# Shaping a minibinder for chloramphenicol acetyltransferase

A cysteine sits in a surface loop of bacterial chloramphenicol acetyltransferase, near a valine and some glycines. Our 65-residue minibinder lays two helices across a site stretching from there to the target's C-terminal helix.

Target sequence: MVTSYYSIDELKTIGLKCIGKNVRISRYANLYGADEIVIGNDVRIDDYVVLSGKIAIGNNVHIACYCGLFGSYGIELHDFAGLSARVLIYSATDDYSGKSLTNPTVPNKYRDVQGGRVILSRHTIIGAGSIIMHSVTVGEGAAVGAMSMVVKSVNPWTICMGSPARFVKERSRELLDKEKSYLDSIT

Starting binder: GMTDEEIFEEAVENLRSAVENYREMGYSDARIRELLLSRYPYLDEYMPEDNGDYPSLEEVIDELL

Backbone model:
Amino acid sequence: MVTSYYSIDELKTIGLKCIGKNVRISRYANLYGADEIVIGNDVRIDDYVVLSGKIAIGNNVHIACYCGLFGSYGIELHDFAGLSARVLIYSATDDYSGKSLTNPTVPNKYRDVQGGRVILSRHTIIGAGSIIMHSVTVGEGAAVGAMSMVVKSVNPWTICMGSPARFVKERSRELLDKEKSYLDSIT
Amino acid sequence: GMTDEEIFEEAVENLRSAVENYREMGYSDARIRELLLSRYPYLDEYMPEDNGDYPSLEEVIDELL
């Protein structure tokens, strides 16, 4: 195969709910429930990404290889969000307390699935190998270091890391000047 | 799944957030309208299909500006 990306004509056949302009999706990505997935403009989705369920992707988003987004309760990636390689996002989890049975091979009446939408706000960046758990909002401009486990929402314009992820320091807002320059150059 | 109302409310919130961001950057309302229409036309696909009671994307944008 000369390129991993779908051609423009092939993108129309995937059955995405909506797709913008300048979108590159690897043929080696797996999209489950494509009719529930929306993609904006200037998006790149790399090899071996799994997208499943209700997923909304804005503009200027990169999903690097081996990411898994499990959106049964919804996942949103807002403008300029970026996922480094091997990031996992779960909008749902089983109850681990031992009070219920677990996993999808068991009928739902024996499970107690916990779920909630995950939101990666604009200008967020998630370091390689990190995990984002259900019901988390990663605030505007927040950065998550590599190999982190995010179990609670992250404040805007902060840097966090670790397992579980903890605040490290404030993040500069200077990138907003670059965004303005970019937006002035288009449309 | 999400109800029609939840779908519509999410689309409106995304547009409101974008307007706030563009205003903070100092863009005029005319430029903001241009940016929203060019960068967020896909949100119209979030609108409920049987939505005689819901405003169009352009109507929502005009209300936010």
């Amino acid at each position: 195969m000369v390129t991993s990306y779908y051609s423009i004509d092939e993108l129309k056949t995937i059955g995405l709910k909506c797709i913008g302009k300048n979108v590159r999706i690897s043929r080696y990505a797996n999209l489950y429930g494509a009719d529930e997935i929306v993609i904006g403009n200037d998006v790149r989705i790399d090899d071996y990404v799994v997208l499943s369920g209700k997923i909304a992707i804005g503009n200027n988003v990169h999903i690097a290889c081996y990411c898994g987004l499990f959106g049964s309760y919804g996942i949103e990636l807002h403008d300029f969000a970026g996922l480094s390689a091997r990031v996992l996002i779960y909008s749902a989890t089983d109850d681990y307390s031992g009070k219920s049975l677990t996993n999808p091979t068991v009928p739902n009446k024996y499970r107690d699935v916990q779920g909630g939408r995950v939101i990666l706000s604009r200008h967020t960046i998630i370091g390689a190998g990190s995990i984002i758990m259900h019901s988390v909002t990663v605030g505007e401009g927040a950065a998550v270091g590599a190999m982190s486990m995010v179990v609670k929402s992250v404040n805007p314009w902060t840097i966090c890391m670790g397992s579980p992820a903890r605040f490290v320091k404030e993040r500069s807002r200077e990138l907003l000047d670059k965004e303005k320059s970019y937006l002035d150059s288009i449309t | 799944g999400m109800t029609d109302e939840e779908i519509f409310e999410e689309a409106v919130e995304n547009l409101r957030s974008a307007v706030e961001n563009y205003r903070e950057m100092g863009y005029s309302d005319a430029r903001i309208r241009e940016l929203l229409l060019s960068r967020y036309p896909y949100l119209d696909e979030y609108m409920p299909e049987d939505n005689g009671d819901y405003p169009s994307l352009e109507e929502v944008i005009d209300e936010l500006l």

Nobody has measured binding here; every structure and outcome is a computed prediction. Each trial mutates the working design, meaning the best binder so far.

## Trial 1

Which is predicted to bind more tightly, the starting binder or a variant with Y22M, R39M and Y40L? The starting binder, by far.

Y22, in helix 1, rests against the target's L183. In helix 2, R39 forms a salt bridge with the target's D79 and Y40 hydrogen-bonds to it. Their nonpolar replacements can do neither, a possible explanation, but the variant has no reliable pose to inspect.

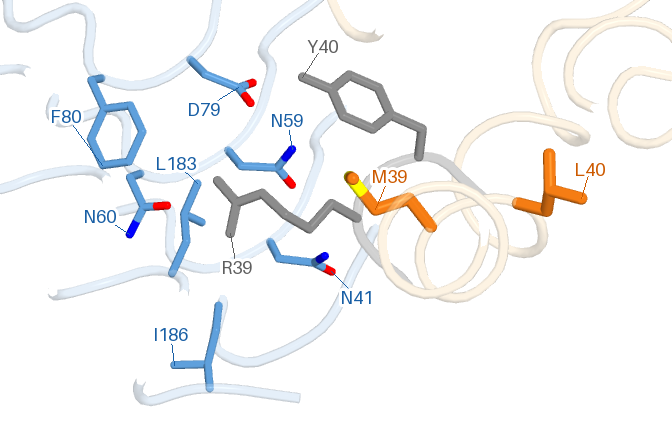
R39M and Y40L overlaid on the earlier pose near target N59, N60 and D79, with old side chains gray, new ones orange and target residues blue. Throughout, dashed lines are the polar contacts of just the one model drawn; the text follows the consensus of the predictions, so the two can differ.

## Trial 2

True or false: R39E weakens predicted binding. True, and severely.

Besides pairing with the target's D79, the arginine hydrogen-bonds to its N60 and lies against its L183. Glutamate would bring negative charge toward D79, and that repulsion may be why no convincing complex emerges.

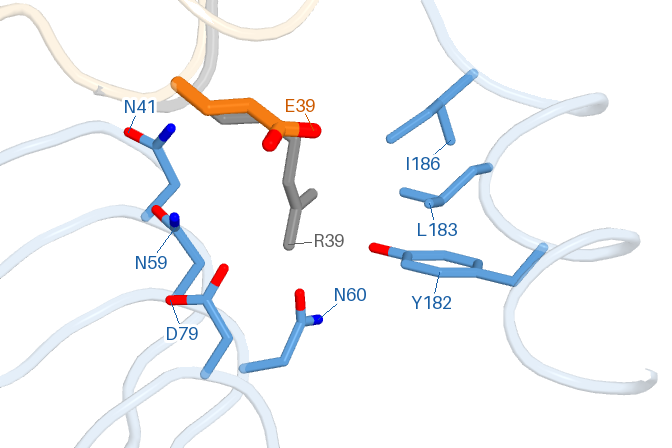
R39E overlaid on the earlier pose near target N60, D79 and L183.

## Trial 3

What do Y27H, Y42L and Y46V do to predicted binding? They weaken it greatly.

Y27, in the loop between the helices, hydrogen-bonds to the target's D184 and K180 backbone. Y42 and Y46, in helix 2, cover the patch around the target's C18 and V38. Smaller side chains may fall short at either site, but the pose is too uncertain to tell.

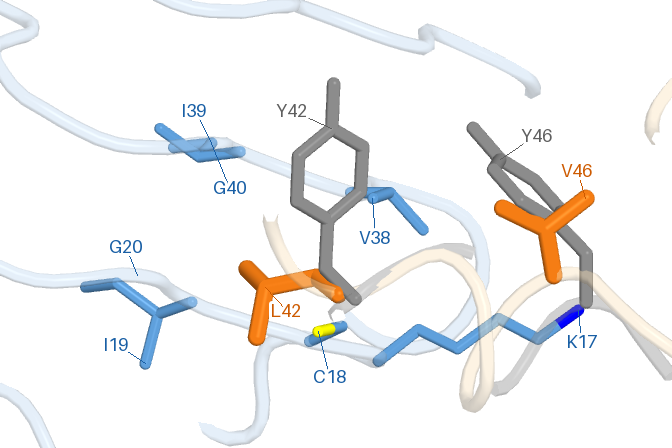
Y42L and Y46V overlaid on the earlier pose near target C18, V38 and G40.

## Trial 4

Imagine changing only S38K, in helix 2. How would predicted affinity compare? It is higher.

Lysine keeps serine's backbone hydrogen bond to the target's N41. It also reaches the target's final residue, T187, leaning on it and hydrogen-bonding to its backbone. The extra reach probably explains the gain, and S38K joins the working design.

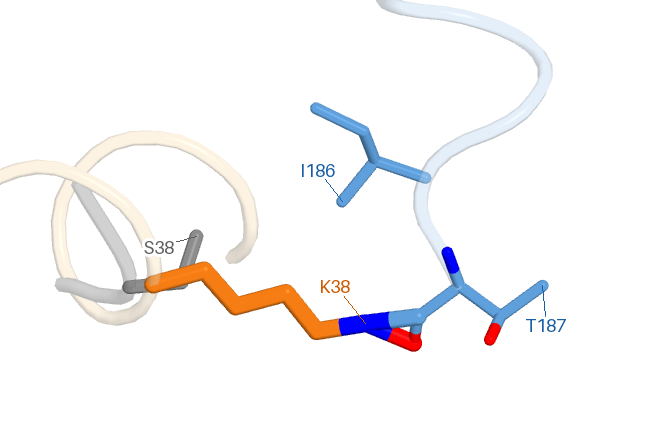
S38K beside target I186 and T187.

## Trial 5

Do N21S, M25L and Y40H leave predicted binding better or worse? Worse.

In helix 1, S21 keeps a hydrogen bond to the target's R122 and adds one to its E140, while L25 trades the target's L183 for L176. H40 loses tyrosine's hydrogen bond to the target's D79. That loss is a plausible cause, though the mutations cannot be separated.

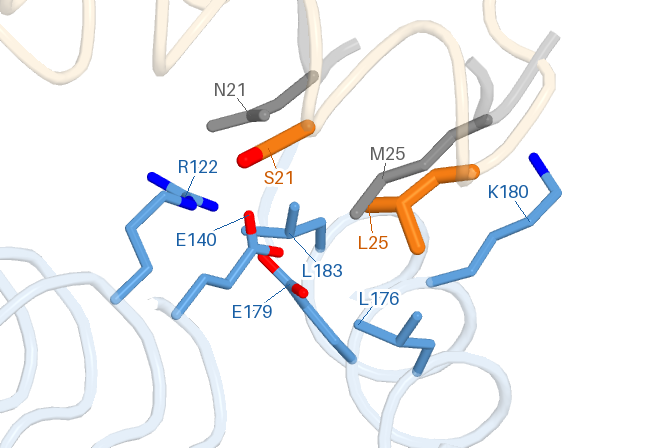
M25L and N21S among target R122, E140, L176 and L183.

## Trial 6

Compare the working design with an R31V, Y40F and Y46F variant: which is expected to hold more tightly? The working design, by a wide margin.

R31, in helix 2, hydrogen-bonds to the backbone of the target's L183 and I186, which valine's side chain cannot do. F40 lacks the hydroxyl that meets the target's D79, while F46 retains a ring for packing. With no trustworthy pose, the lost hydrogen bonds are only suspects.

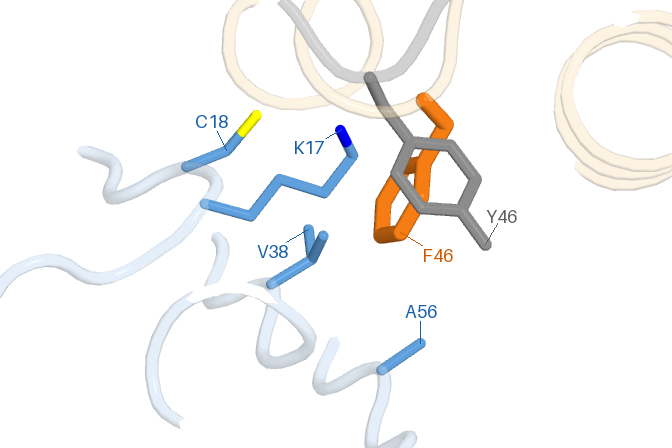
Y46F overlaid on the earlier pose near target K17, C18 and V38.

## Trial 7

True or false: Y40R lowers predicted affinity. True.

Arginine looks like a natural partner for the target's D79, yet it finds no lasting contact and tyrosine's hydrogen bond is gone. Binder residues M25 and R39 also slip off the target's L183. Position 40 seems to need tyrosine's particular geometry more than a complementary charge.

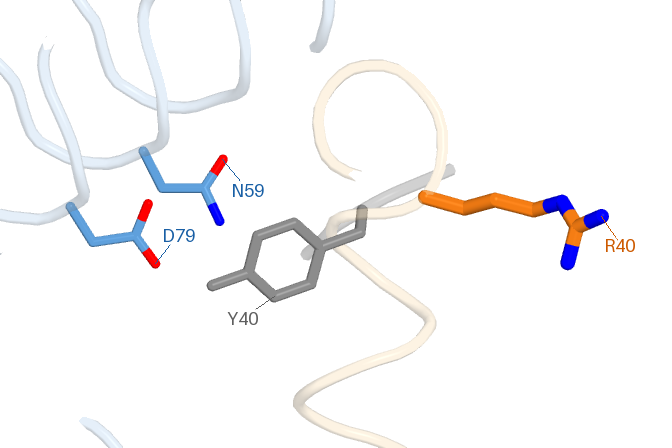
Y40R near target N59 and D79.

## Trial 8

What happens to modelled binding with K38F, Y42W and E45D, all in helix 2? It strengthens.

F38 gives up lysine's hydrogen bonds but lies against the target's I186 and T187. W42 spreads beyond the target's V38 and G40 to C18, G20, G58 and N59, hydrogen-bonding to the last. Glycines leave backbone exposed, which suits a broad, flat ring. D45 only grazes the target's C18. The aromatics probably drive the gain, and all three mutations carry forward.

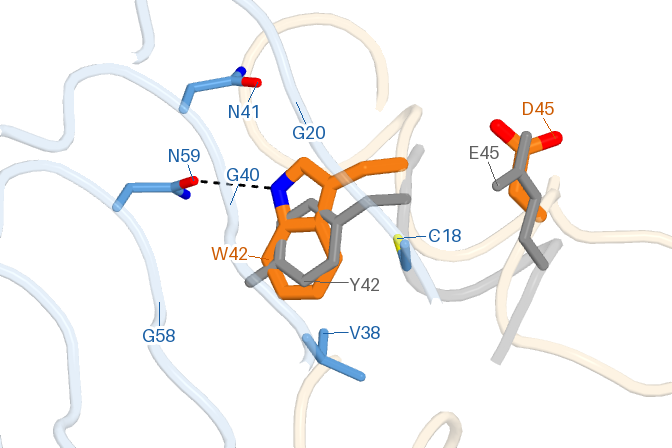
Y42W and E45D near target C18, G20, V38, G40 and N59.

## Trial 9

Picture the working design with M2W near its N-terminus, plus E10N and N14S in helix 1. How would predicted affinity compare? It rises.

M2 has no stable contact, whereas W2 settles against the target's E36, K54 and I55 and hydrogen-bonds to the E36 backbone. N10 removes a negative charge near the target's E76 and hydrogen-bonds to its R117. S14 just brushes the target's H78. Both a new anchor and reduced repulsion may help, and all three are kept.

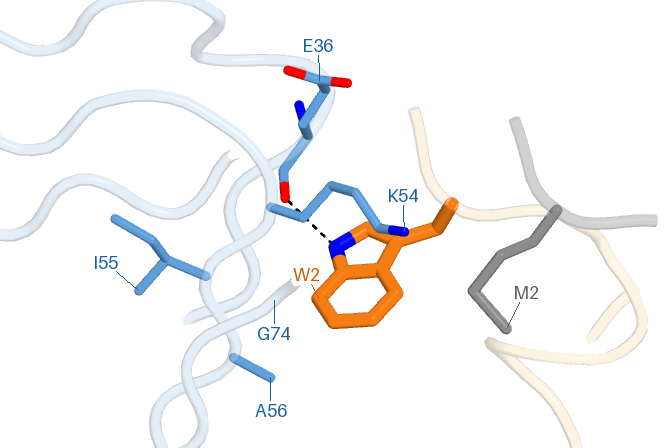
M2W beside target E36, K54 and I55.

## Trial 10

Is predicted binding better or worse with Y27E, L35H and R39Y? Much worse.

Y27, R39 and helix 2's L35 all touch the target's L183. Glutamate and histidine make that neighborhood more polar, and tyrosine replaces a flexible chain with a rigid ring. Any of these could matter, as the variant finds no dependable pose.

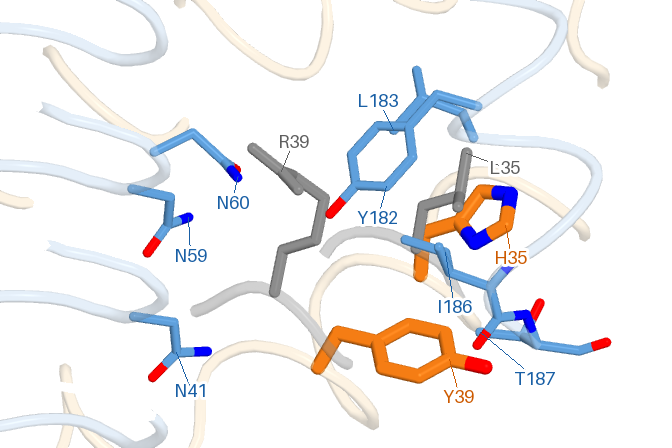
R39Y and L35H overlaid on the earlier pose near target N59, L183 and I186.

## Trial 11

Which is computed to bind more tightly, the working design or a variant with F38M, R39S and Y46L? Neither; they look equivalent, so the working design stays.

M38 still touches the target's T187, and L46 keeps tyrosine's contacts with its K17, C18 and V38. S39 loses the salt bridge to the target's D79 but preserves backbone hydrogen bonds to its N41 and N59. That bridge is dispensable in this setting, suggesting that R39E suffered from more than its loss.

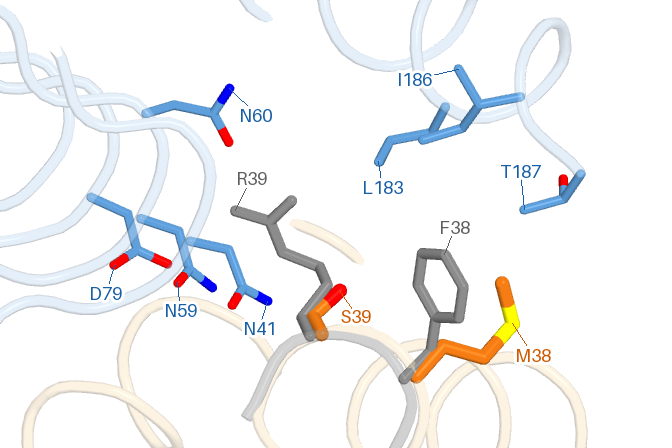
R39S and F38M near target N41, N59, D79 and T187.

## Trial 12

True or false: E6K, Y27E and E34D make a weaker binder in the model. True, much weaker.

In helix 1, K6 forfeits a salt bridge with the target's K54 and sits near its positive R117. E27 pairs with the target's K180, but loses tyrosine's packing and faces the negative D184. D34, in helix 2, gives up only a marginal touch. The like-charge pairings are likely contributors.

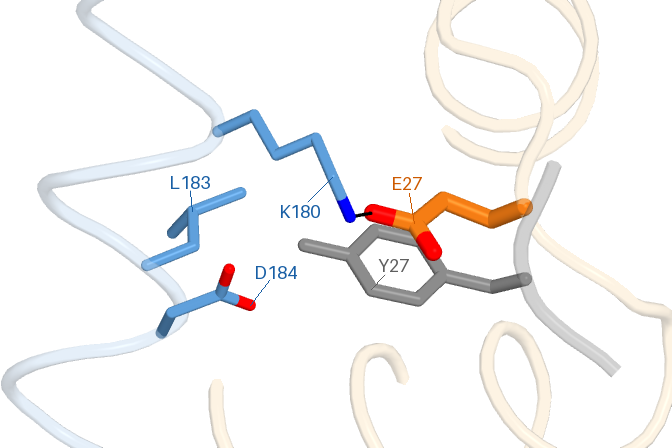
Y27E beside target K180, L183 and D184.

## Trial 13

What do G1K, E9M and Y46F do to predicted binding? Nothing notable, and they are not kept.

K1, at the binder's N-terminus, forms salt bridges with the target's D35 and E36 without evident benefit. Position 9, in helix 1, has no stable contact before or after. F46 still covers the target's K17 and V38, so this hydroxyl appears optional.

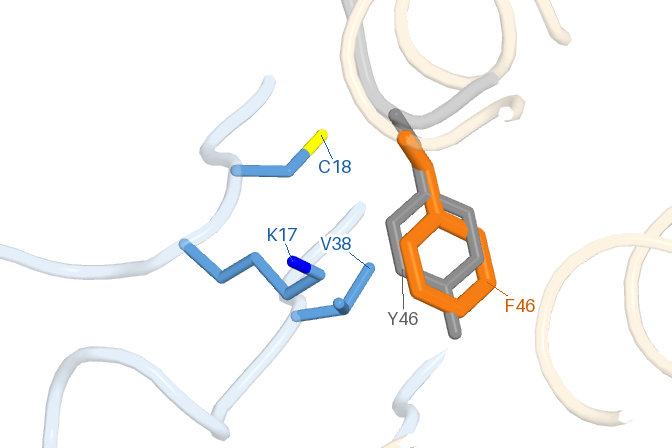
Y46F beside target K17, C18 and V38.

## Trial 14

Suppose the binder carries E9M, N21W and W42H. How would its expected affinity compare? It is far lower.

M9 again stays clear of the target. W21 spreads across the target's R122, H123, E140, L176 and E179, while H42 retains only its C18 and G40. The smaller ring at 42 may cost more than W21 adds, or W21's bulk may itself disturb the fit.

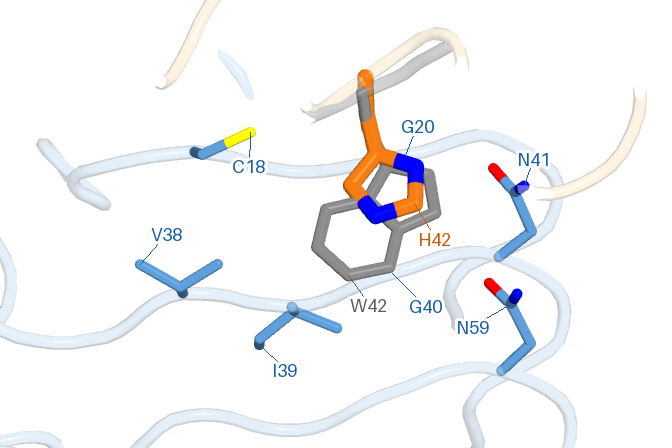
W42H near target C18, G20, V38, G40 and N59.

## Trial 15

Do W2M, N10E and W42Y leave modelled binding better or worse? Worse.

All three restore starting residues. M2 leaves the target's E36, K54 and I55. E10 forms a salt bridge with the target's R117 but again crowds its E76 with like charge. Y42 keeps the hydrogen bond to the target's N59 yet uncovers C18 and G58. This supports the three outgoing residues as a group.

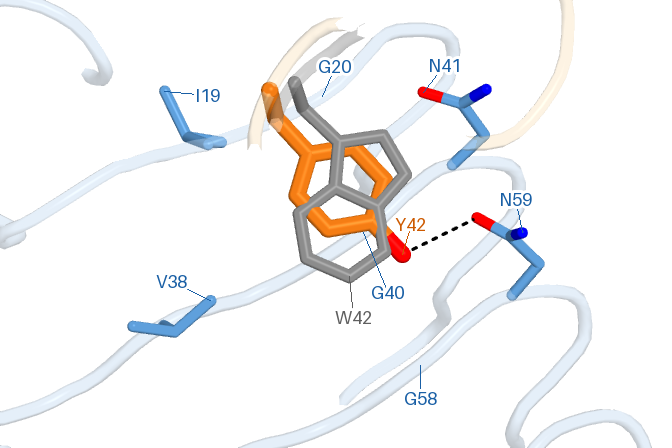
W42Y near target G20, V38, G58 and N59.

## Trial 16

Set an E6R, Y27R and R31M variant against the working design: which is predicted to grip more tightly? The working design, by a long way.

R6 loses the salt bridge to the target's K54. R27 gains one with the target's D184 but loses tyrosine's packing, and M31 abandons hydrogen bonds to its L183 backbone and T187. The binder shifts position, perhaps because its hold on the target's helix loosens.

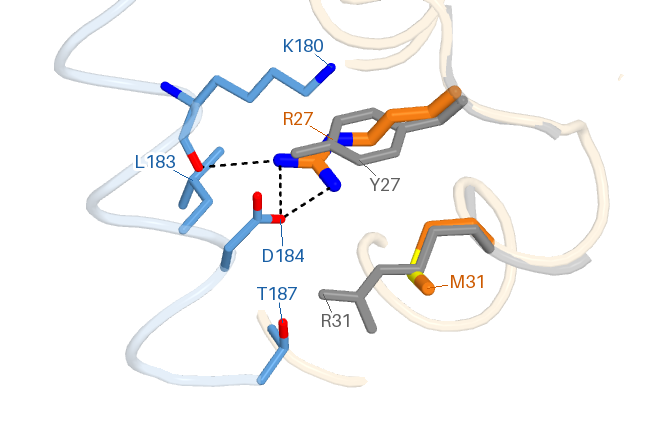
Y27R and R31M near target K180, L183, D184 and T187.

## Trial 17

True or false: F38Y, W42D and Y46A reduce computed affinity. True, sharply.

Y38 keeps phenylalanine's contacts with the target's I186 and T187. D42, however, makes no lasting contact, and A46 reaches only the target's C18. Stripping both rings from this largely nonpolar patch is the likeliest cause.

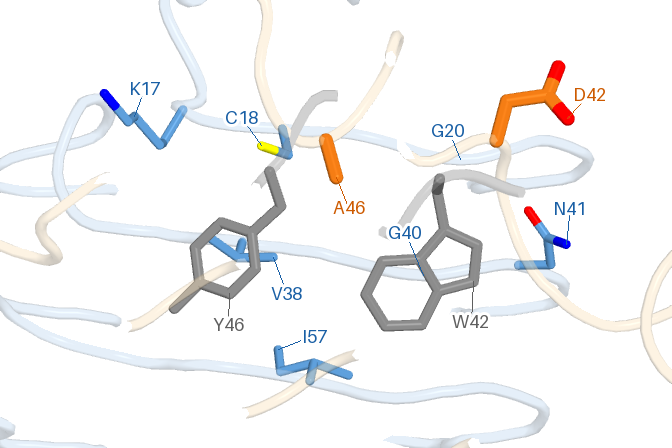
W42D and Y46A near target K17, C18, V38 and G40.

## Trial 18

What do S14N, N21S and D45E do to predicted binding? They strengthen it, and all three are kept.

N14 only skims the target near H78, and E45 has no stable contact. S21 gives up asparagine's packing on the target's R122 and its hydrogen bond to E179. Elsewhere, the binder's E9 gains a salt bridge with the target's R117, and W2 reaches the target's A56. The mutated residues' own contacts do not explain the improvement.

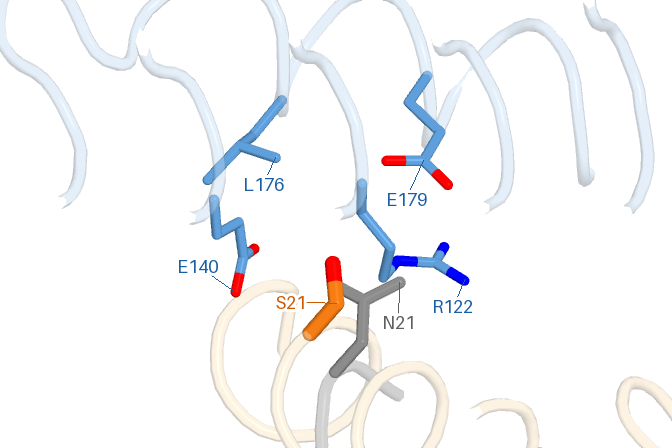
N21S among target R122, E140, L176 and E179.

## What this target wants

The design from trial 18 is the best overall, predicted to bind far better than the start and with a confidently modelled interface. It carries M2W, E10N, N21S, S38F and Y42W.

Final binder: GWTDEEIFENAVENLRSAVESYREMGYSDARIRELLLFRYPWLDEYMPEDNGDYPSLEEVIDELL

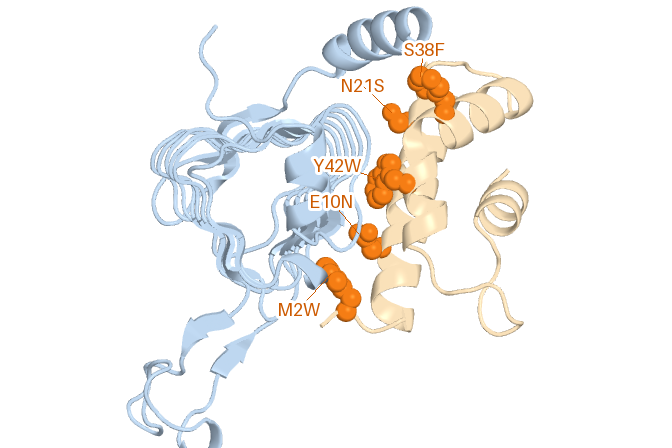
The final complex, with the target pale blue, the binder pale orange and side chains that differ from the start as orange spheres.

The predictions favor broad aromatic anchors: W42 over the glycine-rich patch by the target's C18, and W2 against its E36, K54 and I55. Position 46 accepts tyrosine, phenylalanine or leucine, and position 38 suits a side chain long enough to reach the target's T187. Most of this evidence comes from combined mutations, so individual credit is uncertain.

They also favor keeping Y27 and R31 against the target's C-terminal helix, Y40 on its D79, and E6 paired with its K54. Position 39 works with arginine and, in one combination, serine, while neutral asparagine at 10 fits beside the target's E76.

The changes to avoid, by these predictions, are glutamate at 39 near the target's D79, charged replacements for Y27 or Y40, positive charge at 6, and a smaller side chain at 42.